Scientist: The target is a putative shufflon-specific DNA recombinase from the Acinetobacter calcoaceticus/baumannii complex.

Target sequence: MQKPVKRGDAWRITVRYLGKRYTATRDTASECEQWAAKKLLELQSEQANPEPEKIHISFYALFEQYYQEEGRKMKSARLITQMLKCLKKNWGKLADESIHDLSPALVKQWRDKRLKQVKGATVIREMAMYSSVFDFARKELFLTKENPFKEISKPTAPPPRNQRIYQNHIDAVLAGLDYEWGKVPI

Starting minibinder: SSEAYQREALRFAREVRRAMGDDVSPEKKRIFRYLLQAYIEVLRDDNDAEMIRVIRERFEKLARSQ

Modelled complex:
């Protein structure tokens, strides 16, 4: 605790950080405290450790910020708002817990539960959206280096409804030509 | 309420991030994270107006630095 000490008609404060001392003299105790707070913040931010503490941000708060900054501009904006509205229903307490507590194992549990509720194509879209949210956290907010949605296999998408498979399409697929997402081998 | 401070912190941090450009050094990323942590704590705990001003000034200095 750095506390101002009265020295004659002025006040003096000392900040100690990593074995060094820094002092200031000001007319009031409050000015000393202001200087000390600013000085300590400068020293801490410039001496940033290689692995700073994990910042506590909830999954919900991150997802809401993603919507405001990027998602509202996308074609999928309606899907994003629906996912955000249902986040606590679909994730329970995890929606309000730290993004750092969302492990790949928990994502797998969510995926397997979700597949019992909706079609595989829907799960693929939702996983892609959550993956984008975590990439936003990584790239734009520097909150994490990890993305748990990229560590879990996506379910296989069914072929489009009413799609026909002709013999020449089968041969083209075997030759490496894709025609739905473009990606399903026979 | 209980998550409003996180939303405000993230909102301001995103504004600063947009000012920093595309190629942010690892050192600037670490400083950004420390300032964001400090801002979250100040907003959560007592919303001290003087500390908020100091932290925002440091964010702006970071965005201008090379």
């Amino acid at each position: 605790m750095q506390k101002p000490v009265k020295r004659g008609d002025a006040w003096r404060i000392t900040v100690r950080y990593l074995g060094k001392r820094y002092t200031a003299t000001r007319d009031t105790a409050s000015e000393c405290e202001q200087w000390a707070a600013k000085k300590l913040l400068e020293l801490q931010s410039e001496q940033a450790n290689p692995e700073p503490e994990k910042i506590h941000i909830s999954f919900y708060a991150l997802f809401e910020q993603y919507y405001q900054e990027e998602g509202r501009k996308m074609k999928s904006a309606r899907l994003i708002t629906q996912m955000l509205k249902c986040l606590k229903k679909n994730w329970g307490k995890l929606a309000d817990e730290s993004i750092h507590d969302l492990s790949p194992a928990l994502v797998k549990q969510w995926r397997d539960k979700r597949l019992k509720q909706v079609k595989g194509a829907t799960v693929i879209r939702e996983m892609a959206m959550y993956s984008s949210v975590f990439d936003f956290a990584r790239k734009e907010l520097f909150l994490t280096k990890e993305n748990p949605f990229k560590e879990i296999s996506k379910p296989t998408a069914p072929p489009p409804r009413n799609q026909r498979i002709y013999q020449n399409h089968i041969d083209a697929v075997l030759a490496g030509l894709d025609y739905e997402w473009g990606k399903v081998p026979i | 309420s209980s998550e409003a401070y996180q939303r405000e912190a993230l909102r301001f941090a995103r504004e600063v991030r947009r000012a920093m450009g595309d190629d942010v050094s690892p050192e600037k990323k670490r400083i950004f994270r420390y300032l964001l942590q400090a801002y979250i704590e100040v907003l959560r705990d007592d919303n001290d107006a003087e500390m908020i001003r100091v932290i925002r000034e440091r964010f702006e200095k970071l965005a201008r630095s090379q």

Colleague: All structures and binding effects here are computed predictions, not measurements.

Scientist: With the starting design as the reference, what does Y34R in the binder's helix 2 do?

Colleague: The mutant ranks lower. Tyrosine hydrogen-bonds to target N49 and rests against P52, a fit that flexible arginine may not reproduce. The mutant cannot be placed reliably on the target.

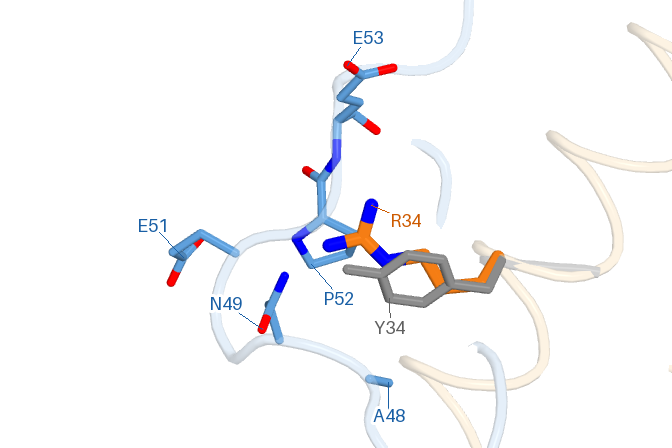
Y34R overlaid on the reference pose, with the old side chain gray, the new one orange and target residues, including N49 and P52, blue. Here and below, any dashes link polar atoms that lie close in one sampled model; a bond that most other predictions lack is treated as absent in the text.

Scientist: What about N47D, in a binder loop?

Colleague: Computed binding goes down sharply, and the pose becomes uncertain. The asparagine has no steady target contact, so contacts don't explain this.

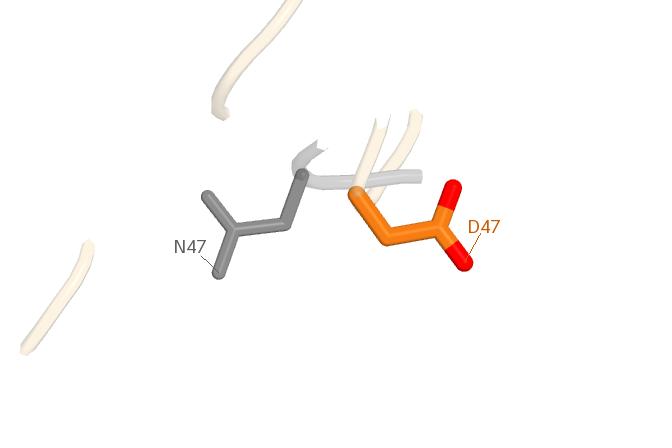
N47D on the reference pose, with no target residue near enough to draw.

Scientist: And R7Q, in helix 1?

Colleague: It is predicted to bind much more weakly. Arginine lies against target E64 and forms a salt bridge that neutral glutamine cannot make. That loss may matter, though the mutant's placement is unresolved.

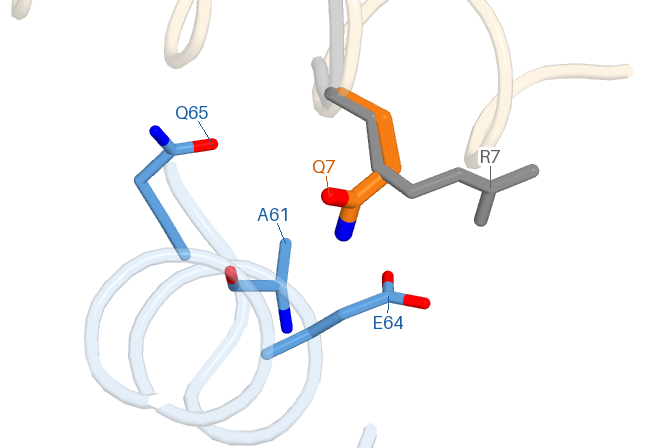
R7Q on the reference pose, near target A61, E64 and Q65.

Scientist: How do R17E in helix 1 and V54I in helix 3 fare together?

Colleague: They rank far lower, with no dependable pose. Binder R17 touches target F142 and pairs with E140, while binder V54 touches target K38. Glutamate would plausibly repel E140, but neither substitution is tested alone.

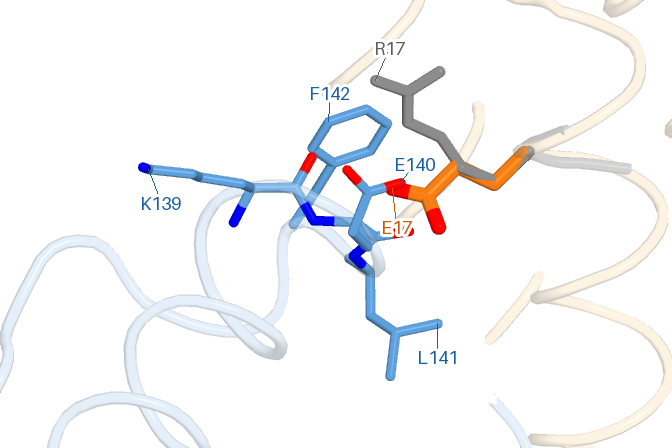
R17E on the reference pose, beside target E140 and F142.

Scientist: What about E50A with R58L, both in helix 3?

Colleague: Computed binding drops steeply. Binder E50 meets target Q34, while binder R58 lies against target L41 and E42, hydrogen-bonds to S45 and pairs with E46. Leucine cannot make those polar links, but the new pose is uncertain and either substitution could be responsible.

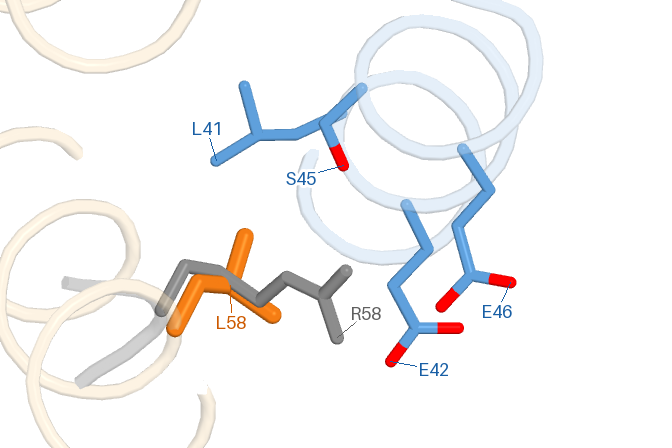
R58L on the reference pose, near target L41, E42, S45 and E46.

Scientist: And E3Q with R11I, in helix 1?

Colleague: This mutant ranks much lower and has no clear placement. Binder E3 sits near the like-charged target D96, and binder R11 only grazes target Q65. Removing a repulsion ought to help, so these contacts leave the result unexplained.

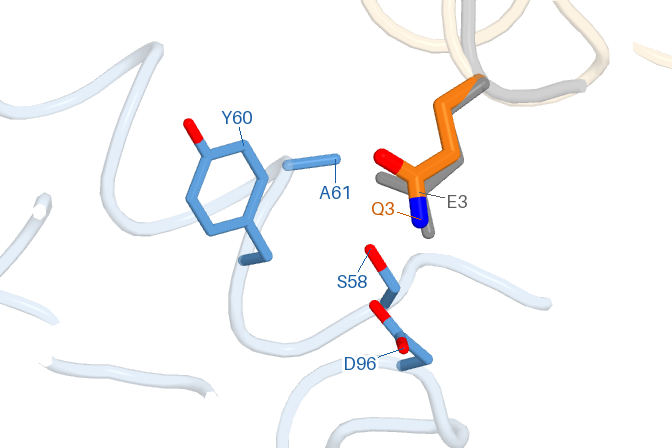
E3Q on the reference pose, near target Y60, A61 and D96.

Scientist: What happens with L36F, in helix 2?

Colleague: It is predicted to bind much more tightly and becomes the reference. Leucine touches target I55, whereas phenylalanine also reaches L141 and L143. The larger ring probably fills this hydrophobic patch better. Elsewhere, binder L10 gains target A61, while some contacts disappear, including the salt bridge from binder R14 to target E70.

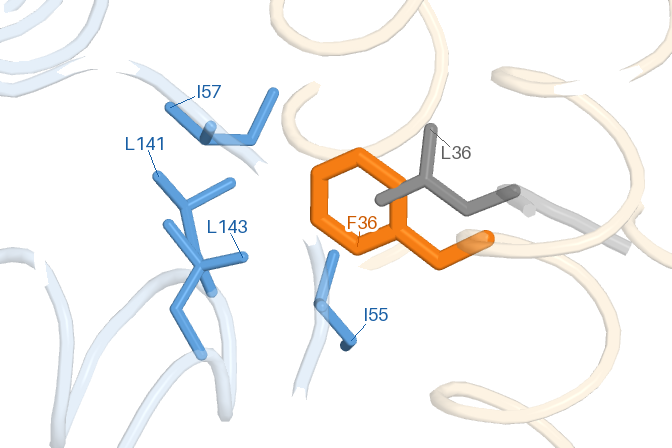
L36F among target I55, I57, L141 and L143.

Scientist: With F36 carried forward, what does R58N do?

Colleague: Computed binding falls a long way, leaving the pose in doubt. In this reference, binder R58 merely brushes target L18, which doesn't account for such a loss.

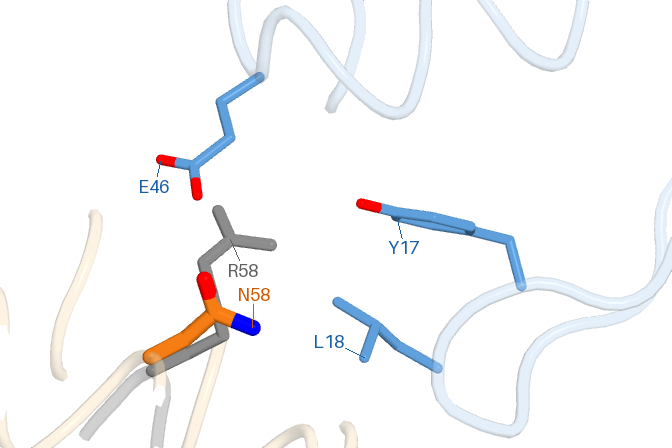
R58N on the reference pose, near target Y17, L18 and E46.

Scientist: And reversing that charge, with R58E?

Colleague: It ranks far lower. The binder shifts, and glutamate forms a salt bridge with target K154 in place of arginine's glancing contact with L18. A new salt bridge need not improve the interface as a whole.

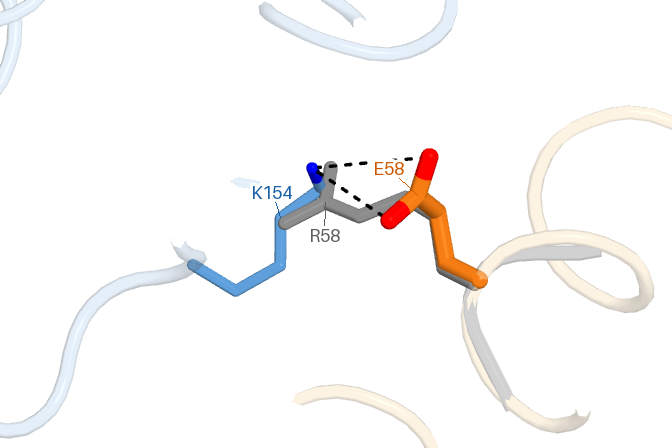
R58E beside target K154, with the old binder overlaid on the new pose.

Scientist: What about I40V, in helix 2?

Colleague: Computed binding goes up, making this the reference. Isoleucine contacts target I57, while valine meets both H56 and I57. The smaller side chain may let the helix settle closer. Binder M20 also gains contact with target F142, and binder R30 hydrogen-bonds to the backbone of target N49, although binder E27 now approaches the like-charged target E46.

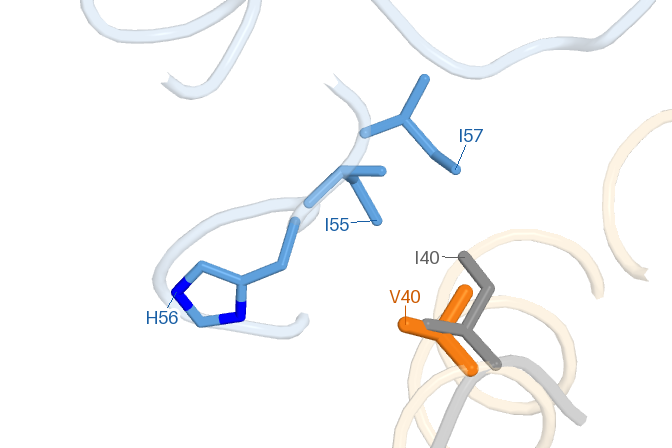
I40V beside target I55, H56 and I57.

Scientist: How does E50A fare by itself?

Colleague: It is predicted to bind far more weakly, without a reliable pose. Binder E50 has no lasting target contact in this reference, so the interface offers no explanation.

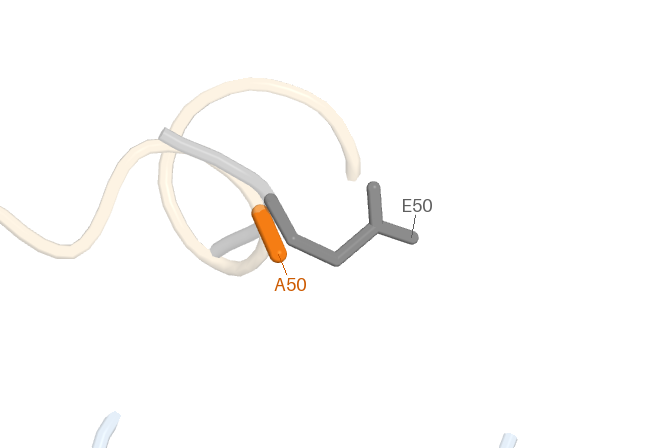
E50A on the reference pose, with no target residue within drawing range.

Scientist: And E3L in helix 1 with N47D in the loop?

Colleague: The mutant ranks higher, and both substitutions enter the reference. Binder E3 has no steady partner by now, whereas leucine nestles against target Y60 and A61. Binder E27 also loses its proximity to target E46. Position 47 makes no steady contact before or after, so the added hydrophobic contact is a plausible cause, but E3L is never tested alone.

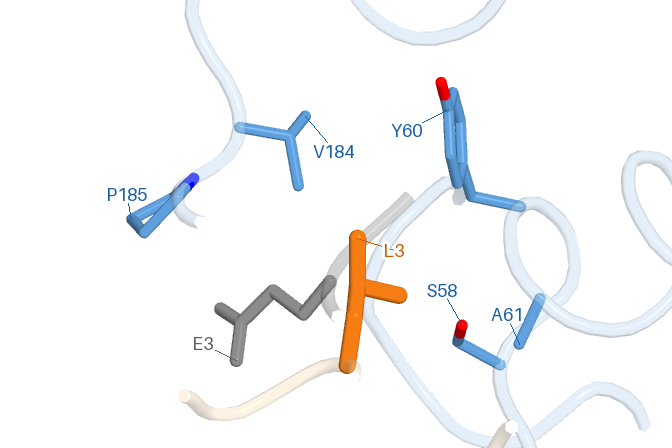
E3L near target Y60, A61, V184 and P185.

Scientist: What does Q6R do, in helix 1?

Colleague: Computed binding goes down heavily. Glutamine fits against target I57 and A61 and hydrogen-bonds to both the backbone and side chain of S58. Arginine may be too long for that arrangement, though its own contacts are uncertain.

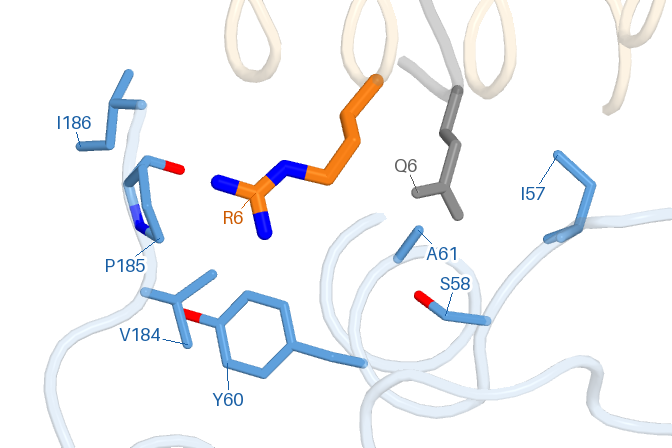
Q6R on the reference pose, near target I57, S58 and A61.

Scientist: What about E50Y with R58F, in helix 3?

Colleague: The pair ranks lower. Neither original residue now holds a steady target contact, whereas tyrosine reaches target Q34 and phenylalanine meets L41 and E42. However, binder R33 loses contact with target E51, and binder Q37 loses target I55 and its hydrogen bond to the H56 backbone. Engaging helix 3 may come at the expense of helix 2.

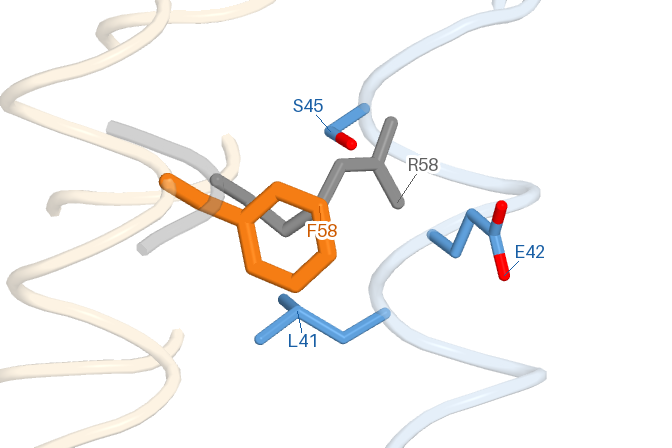
R58F beside target L41, E42 and S45.

Scientist: And K29R with F36L, in helix 2?

Colleague: This mutant is predicted to bind much more weakly, and its placement is unclear. Binder K29 touches target F142, and binder F36 spans target I55, I57, L141 and L143. Losing the ring probably hurts, given the earlier L36F result, but K29R may contribute.

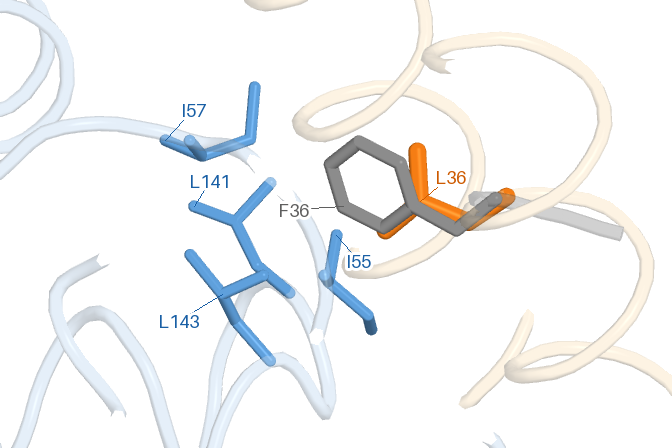
F36L on the reference pose, among target I55, I57, L141 and L143.

Scientist: How about Q37A in helix 2 with E50G in helix 3?

Colleague: They rank far lower, with no trustworthy pose. Binder Q37 lies against target P52 and I55 and hydrogen-bonds to H56, while binder E50 lacks a steady partner. Alanine cannot make those hydrogen bonds, and glycine may loosen its helix, but the effects can't be separated.

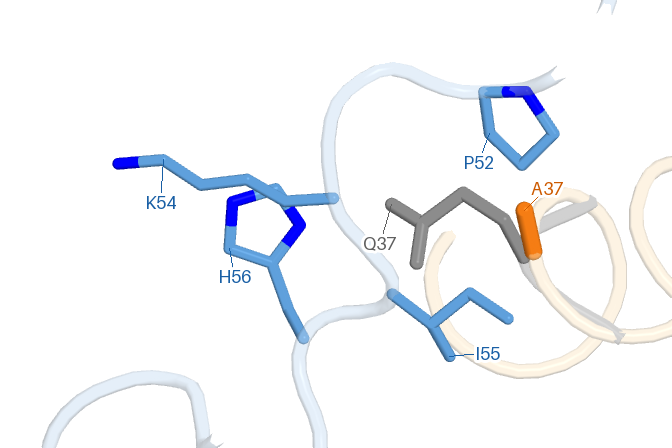
Q37A on the reference pose, near target P52, I55 and H56.

Scientist: What does R7Y do, in helix 1?

Colleague: Computed binding goes down. Tyrosine touches target A61 and E64 but gives up arginine's salt bridge to E64. Binder L3 also loses target A61, and binder L10 and F36 lose target L141. Together with R7Q, this suggests that positive charge matters here.

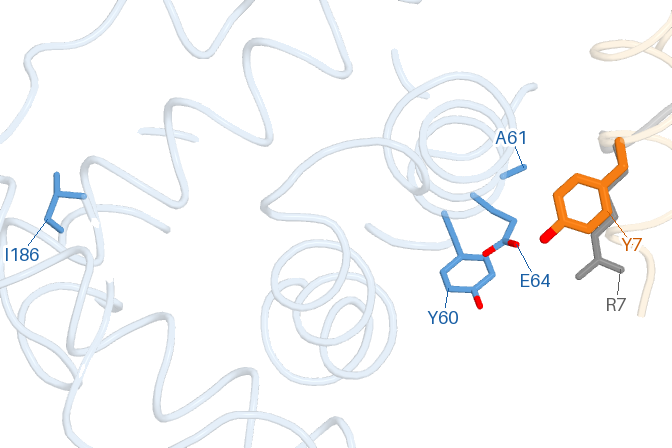
R7Y near target Y60, A61 and E64.

Scientist: Which design is best overall?

Colleague: The one carrying E3L, L36F, I40V and N47D. It ranks far higher than the start, and its interface is confidently predicted.

Final sequence: SSLAYQREALRFAREVRRAMGDDVSPEKKRIFRYLFQAYVEVLRDDDDAEMIRVIRERFEKLARSQ

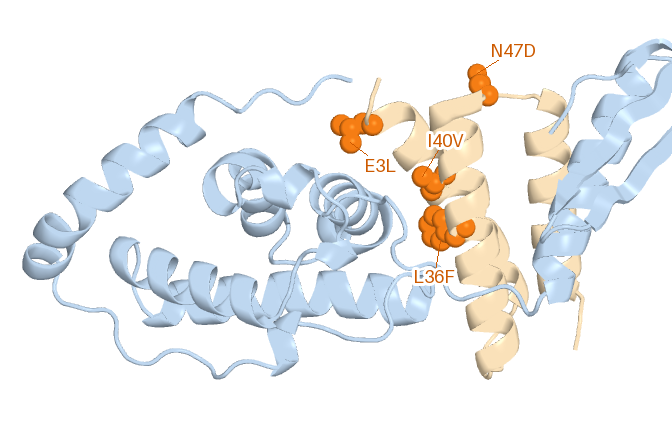
The whole final complex, with the target pale blue, the binder pale orange and side chains that differ from the start as orange spheres.

Scientist: So what does this target want from a binder?

Colleague: The predictions favor an interface carried by helices 1 and 2, with a hydrophobic center. That means an aromatic ring at binder position 36 against target I55, I57, L141 and L143, a compact valine at binder position 40, and probably leucine at binder position 3 against target Y60 and A61. Binder L10 and F32 help cover target L141, and binder M20, V24, K29 and R33 surround target F142.

Around that center, the predictions favor positive side chains facing acidic ones, with binder R7, R14 and R18 pairing with target E64, E69 and E140. They also favor keeping hydrogen-bonding residues: binder Q6 at target S58, and probably binder Q37 at target H56 and binder R17 at the backbone of target K139. Binder position 34 does better with tyrosine than arginine.

They argue against removing the charge at binder position 7, shrinking F36, or adding helix 3 contacts at the cost of those on helix 2. Binder E50 and R58 are also best retained: neither steadily touches the target in the final model, yet every mutant that changes either ranks lower.